User: The target is a DUF2283 domain-containing protein from Halobacteroidaceae.

Target sequence: MMEIEFKVKVTYDQEADLGYIYLAEICEGEVEYSIKVEDKVLDFDGEGRLLGIEFLDGKAGLPKSLISKLEGEK

Starting nanobody, numbered sequentially along the chain: QVQLVESGGGLVQAGGSLRLSCAASGSTSSPNRPGWYRQAPGKQRELVATILAAGITIYADSVKGRFTISRDNAKNTVYLQMNSLKPEDTAVYYCRHSYFRGPGLIDYWGQGTQVTVSS

Structure prediction before any mutation:
């Protein structure tokens, strides 16, 4: 079993209630296709690697710990 | 600098139709995730329709079968055909253009166009 930890960027648009979790840096042209699962949109590259997740209902879909951090400081 | 201008809103009676347009200027490329959102008084802005990568369209359940999103890449314009309109569709409609650039997603929003459906 292998285990690693790494940092991801999370963005939140408070007026539109849109969230995004970046699992990698996403360059222009990298997203090849997307799949909607409930209120989430999964973005993939041409090899089928998951690049990030958009949350169409950010407050309802994002983990509570992330919402608290996004609304508190910064 | 991308600017989005919505048009086609207005007052219409229930059962009627409207076609919204969203023209983009200042952009040399088509958006990766164009879409339409709406906001009624006292409510949160919500998704109406969007076009995903590979041309997959997504609709809110409340508009599925009545609304159609489309695009004309040559004109850099996105459309929302709204049929069988109901009073519940009354809202300000916002165009969203999203681009994957550099390290992430960049969103541009229009100023909104009012749609009012009277009974």

All structures and changes in binding discussed here are computed predictions, with no measurement to confirm them.

The first step is D107->S in the nanobody's CDR3. What happens?

Reply: Predicted affinity is essentially unchanged. D107 sits near a like charge, the target's D13, while serine makes no lasting contact. Removing that possible repulsion brings no evident gain, so the starting design remains the template, the best design so far.

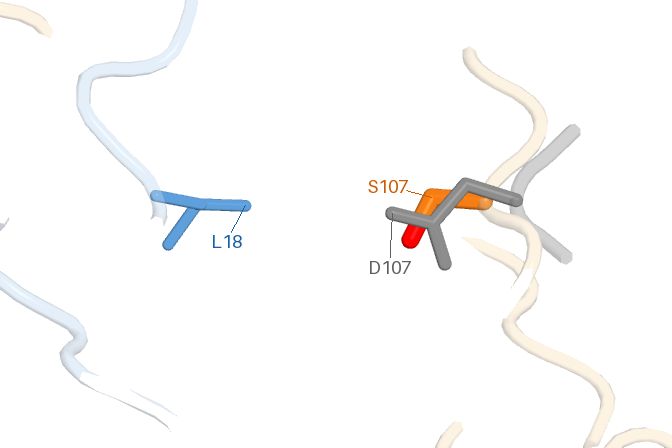
Close-up of D107->S near the target's L18, with the old side chain gray, the new one orange and target residues blue. Here and below, any dashes link polar atoms that lie close in one sampled model; the text counts only contacts that most of the models share.

User: What about L52->I in CDR2 together with F100->L in CDR3?

Reply: Predicted affinity decreases sharply, and the variant cannot be placed reliably on the target. In the template, L52 rests against the target's S34 and V41, and F100 against its Y20, I26 and V31. Earlier branching at 52 or losing the ring at 100 could spoil the fit, but the pair leaves their effects unseparated.

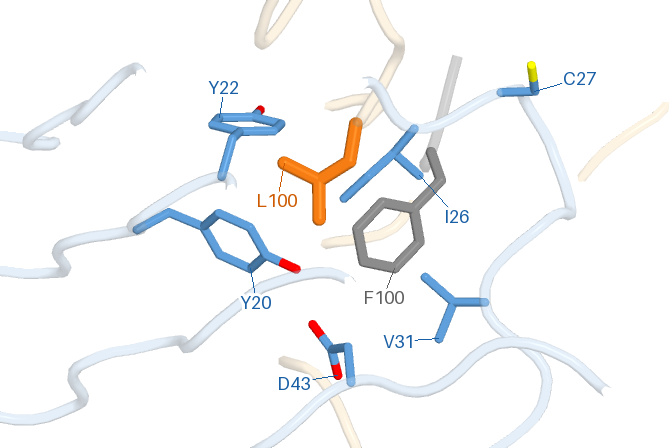
Close-up of F100->L with the target's Y20, Y22, I26 and V31.

User: And L52->T on its own?

Reply: There is a large decrease in predicted affinity, again with an uncertain binding mode. Threonine is shorter and more polar than leucine, and probably covers the target's hydrophobic V41 poorly. The template keeps L52.

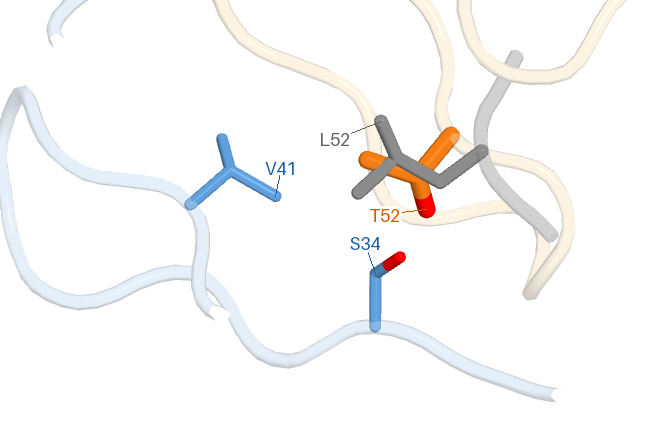
Close-up of L52->T with the target's S34 and V41.

User: What does S98->G in CDR3 do?

Reply: Predicted affinity increases, and this variant becomes the template. Neither residue has a stable contact with the target, so contacts do not explain the gain. Glycine may let the loop adopt a more suitable shape.

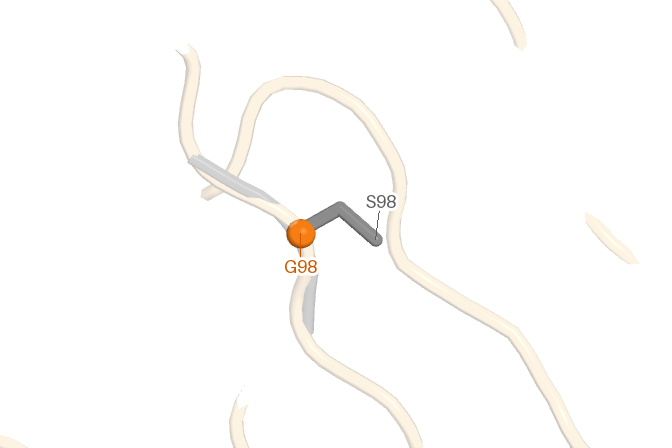
Close-up of S98->G, with no target residue near enough to be drawn.

User: How does L105->T in CDR3 fare?

Reply: It decreases predicted affinity substantially. L105 lies against the target's Y20, and its backbone hydrogen-bonds to the target's Y22. Threonine keeps that bond and adds another to Y22, while the binder's G102 gains a backbone bond to the target's I26. The Y20 packing disappears, however, and the extra bonds apparently cannot replace it.

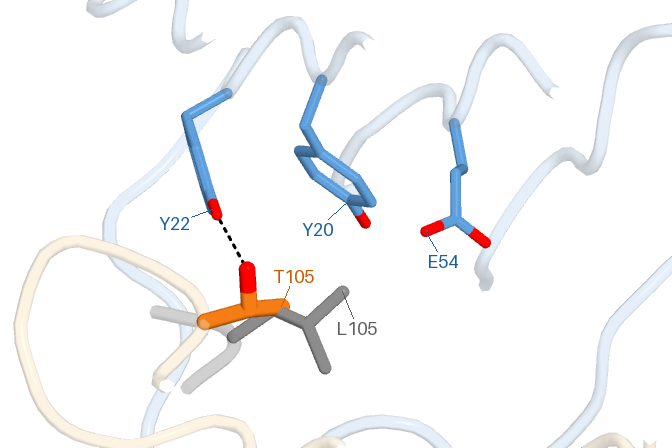
Close-up of L105->T with the target's Y20, Y22 and E54.

User: Suppose R33->N in CDR1 is combined with P103->W in CDR3.

Reply: Predicted affinity decreases steeply. R33 forms salt bridges with the target's D43 and E54 and a hydrogen bond with its S34, all of which asparagine loses. Where proline only grazes the target, tryptophan spreads over K9 and Y22 through E25. The binder also shifts, gaining some contacts but pulling its framework Y37 off the target's L18. The lost charge is a plausible cause, though either edit could contribute.

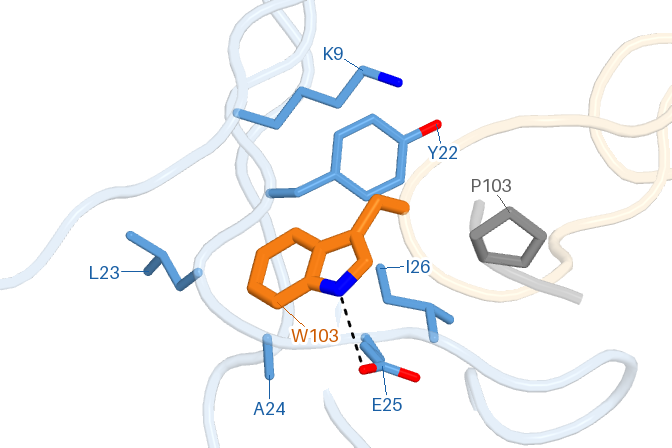
Close-up of P103->W with the target's K9, Y22, L23, A24 and E25.

User: What comes of A54->V in CDR2?

Reply: The result is a large decrease in predicted affinity. Alanine only brushes the target's E32 and Y33, whereas valine packs against Y33. That added contact does not account for the loss; branching close to the backbone may suit this loop poorly.

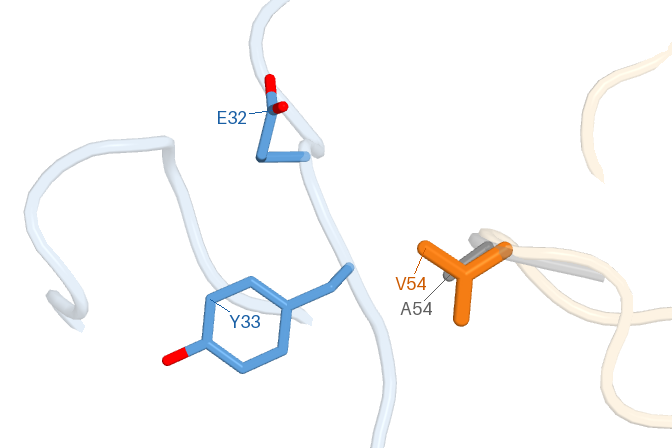
Close-up of A54->V with the target's E32 and Y33.

User: What if the step is L105->F?

Reply: Predicted affinity decreases greatly. Phenylalanine keeps the backbone bond to the target's Y22, but packs against that residue instead of Y20. Threonine also gives up Y20, which suggests that leucine's fit there matters more than hydrophobic bulk alone.

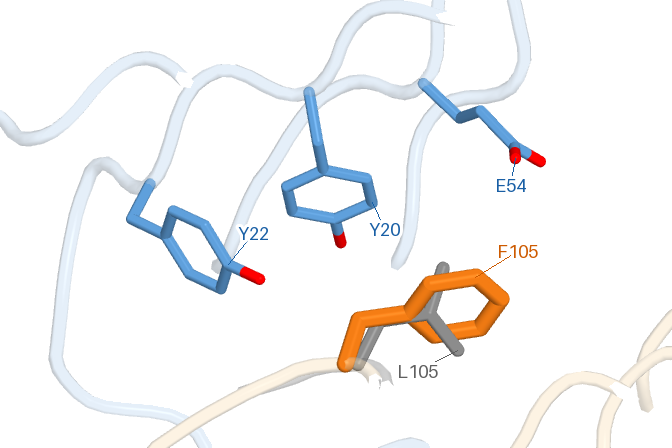
Close-up of L105->F with the target's Y20, Y22 and E54.

User: How does L52->T behave now that the template carries G98?

Reply: Once more, predicted affinity decreases sharply and no dependable pose emerges. The CDR3 glycine does not appear to lessen the need for leucine against the target's S34 and V41.

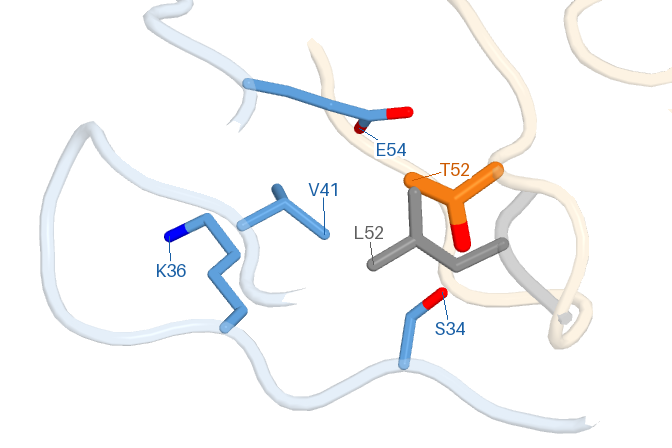
Close-up of L52->T with the target's S34, K36, V41 and E54.

User: And R96->L in CDR3?

Reply: A large decrease in predicted affinity follows, with the binder's placement left in doubt. R96 both leans on the target's L18 and forms a salt bridge with its E54. Leucine could supply nonpolar contact but no charge, so the salt bridge is the likelier missing piece.

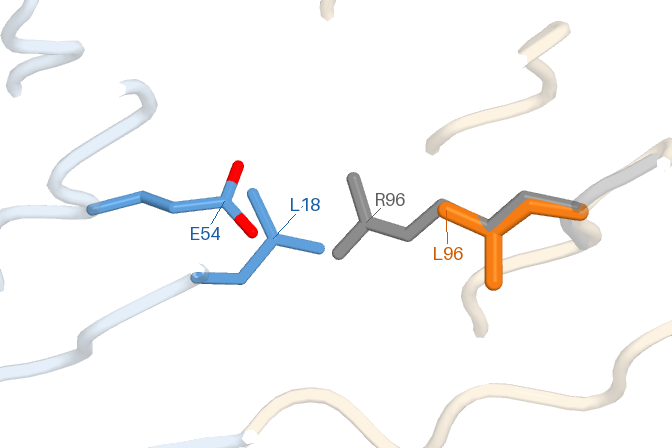
Close-up of R96->L, overlaid on the template's pose, with the target's L18 and E54.

User: What is the effect of R33->K?

Reply: Predicted affinity decreases, though less than in the earlier losses. Lysine retains the salt bridges to the target's D43 and E54 and packs against E54, but lacks the hydrogen bond to its S34. Charge seems to do much of the work, with arginine's broad, flat tip perhaps fitting better.

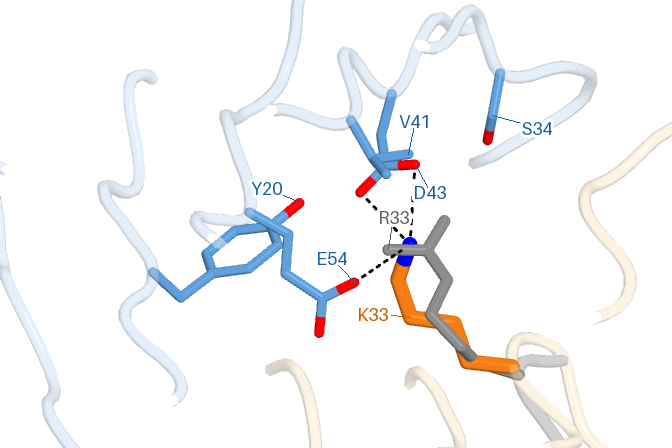
Close-up of R33->K with the target's S34, D43 and E54.

User: And R33->G?

Reply: Here predicted affinity decreases heavily, and the modelled complex is unreliable. Glycine leaves no side chain to reach the target's D43, E54 or S34. Alongside the lysine result, this points to a need for positive charge at binder position 33.

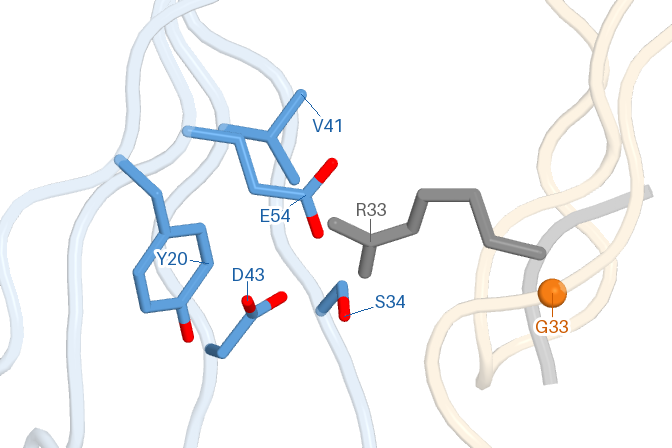
Close-up of R33->G with the target's S34, D43 and E54.

User: What happens with A54->R and P103->G together?

Reply: The pair increases predicted affinity, and both edits join the template. Arginine packs against the target's Y33, as valine does, but also forms a salt bridge with its E32. Glycine replaces proline's glancing contacts with a backbone-to-backbone hydrogen bond to the target's I26, perhaps helped by its flexibility. Either edit, or both, could be responsible.

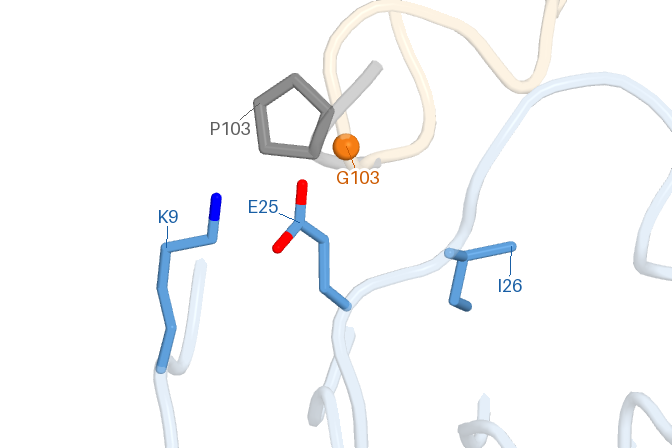
Close-up of P103->G with the target's K9, E25 and I26.

User: From there, how about R54->H with G103->V?

Reply: Predicted affinity decreases, so the template stands. Histidine stays against the target's Y33 but loses the E32 salt bridge. Valine loses the backbone bond to the target's I26 and only skims its K9 and Y22. Both new polar interactions vanish together, so their individual worth stays unresolved.

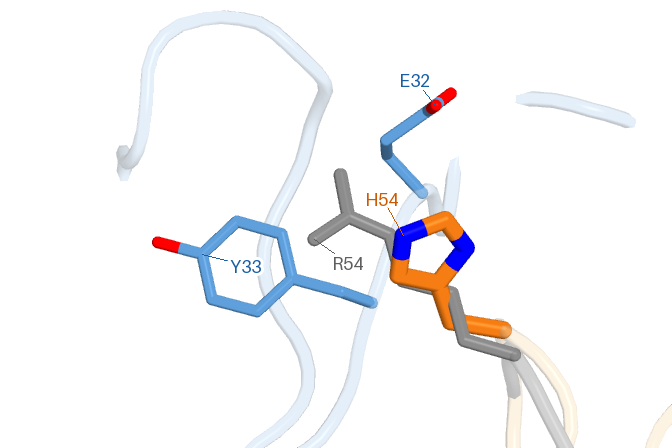
Close-up of R54->H with the target's E32 and Y33.

User: What about I56->F in CDR2 with F100->W?

Reply: Predicted affinity holds about level, and neither edit is kept. Binder position 56 has no persistent target contact with either residue. Tryptophan preserves F100's packing on the target's Y20, I26 and V31 and also reaches D43. This patch seems to accept a larger ring, without an evident benefit in this pairing.

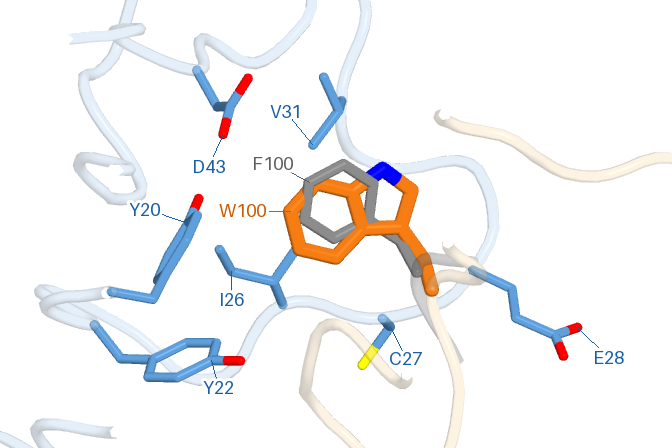
Close-up of F100->W with the target's Y20, I26, V31 and D43.

User: How do R33->L and L105->V fare together?

Reply: They decrease predicted affinity by a wide margin, leaving no trustworthy pose. Leucine cannot form R33's salt bridges with the target's D43 and E54, and valine may be too short to reach its Y20 as L105 does. Both positions are sensitive in other steps, so neither edit can take the blame alone.

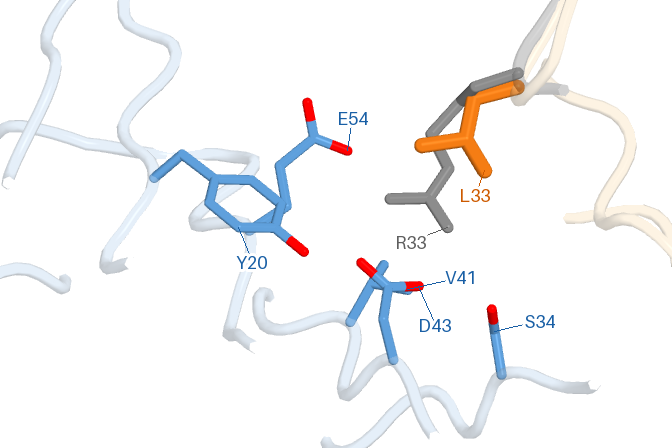
Close-up of R33->L, overlaid on the template's pose, with the target's Y20, D43 and E54.

User: What does P34->M in CDR1 do?

Reply: Predicted affinity increases, making this the new template. Neither proline nor methionine holds a contact with the target, so the effect is probably indirect, perhaps a resettling of the binder. Its L47 and I56 now meet the target's L56 and K36, respectively, and R54 gains a hydrogen bond to the backbone of the target's E32. Meanwhile, the binder's R33 and L52 let go of the target's S34, and its Q44 leaves the target's D17. Those contacts therefore look dispensable in this design.

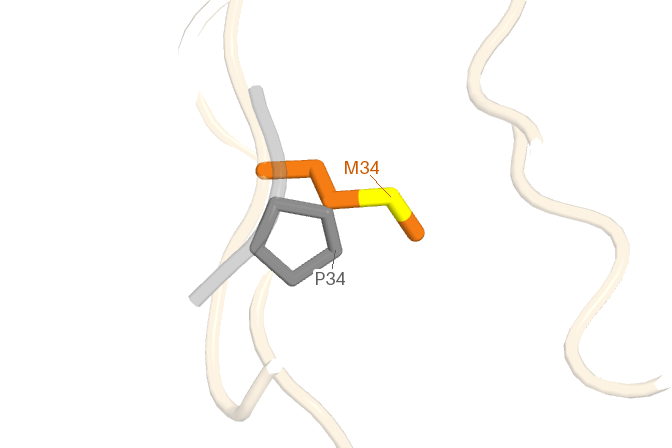
Close-up of P34->M, with no target residue near enough to be drawn.

User: Which design is best overall, and what does this target want from a binder?

Reply: The best carries P34->M, A54->R, S98->G and P103->G. Its predicted affinity is far higher than the starting design's, and its interface is modelled with confidence.

Final sequence: QVQLVESGGGLVQAGGSLRLSCAASGSTSSPNRMGWYRQAPGKQRELVATILARGITIYADSVKGRFTISRDNAKNTVYLQMNSLKPEDTAVYYCRHGYFRGGGLIDYWGQGTQVTVSS

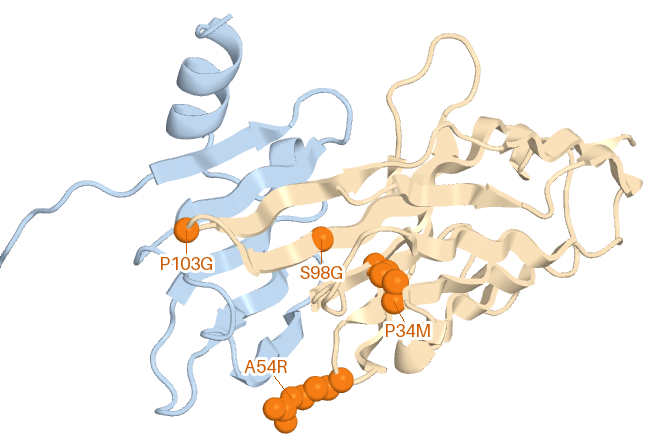
The whole final complex, with the target pale blue, the binder pale orange and side chains that differ from the start as orange spheres.

The predictions favor positive charge facing the target's acidic strand residues: binder R33 against D43 and E54, and R96 against E54. At 33, arginine does better than lysine. The binder's R54 adds a salt bridge to the target's E32, though it enters only as part of a pair.

They also favor well-fitted hydrophobic side chains: L52 on the target's V41, L105 on its Y20, and an aromatic ring at 100 against its Y20, I26 and V31. The framework's Y37 and W109 cover the target's L18, but no step tests them. Glycine at 103 accompanies a backbone bond to the target's I26, while G98 and M34 seem to help indirectly.

The edits to avoid, according to the predictions, are those that remove the charge at 33 or 96, replace leucine at 52 or 105, or put valine at 54. Extra contacts alone are a poor guide, especially when they cost the packing on the target's Y20.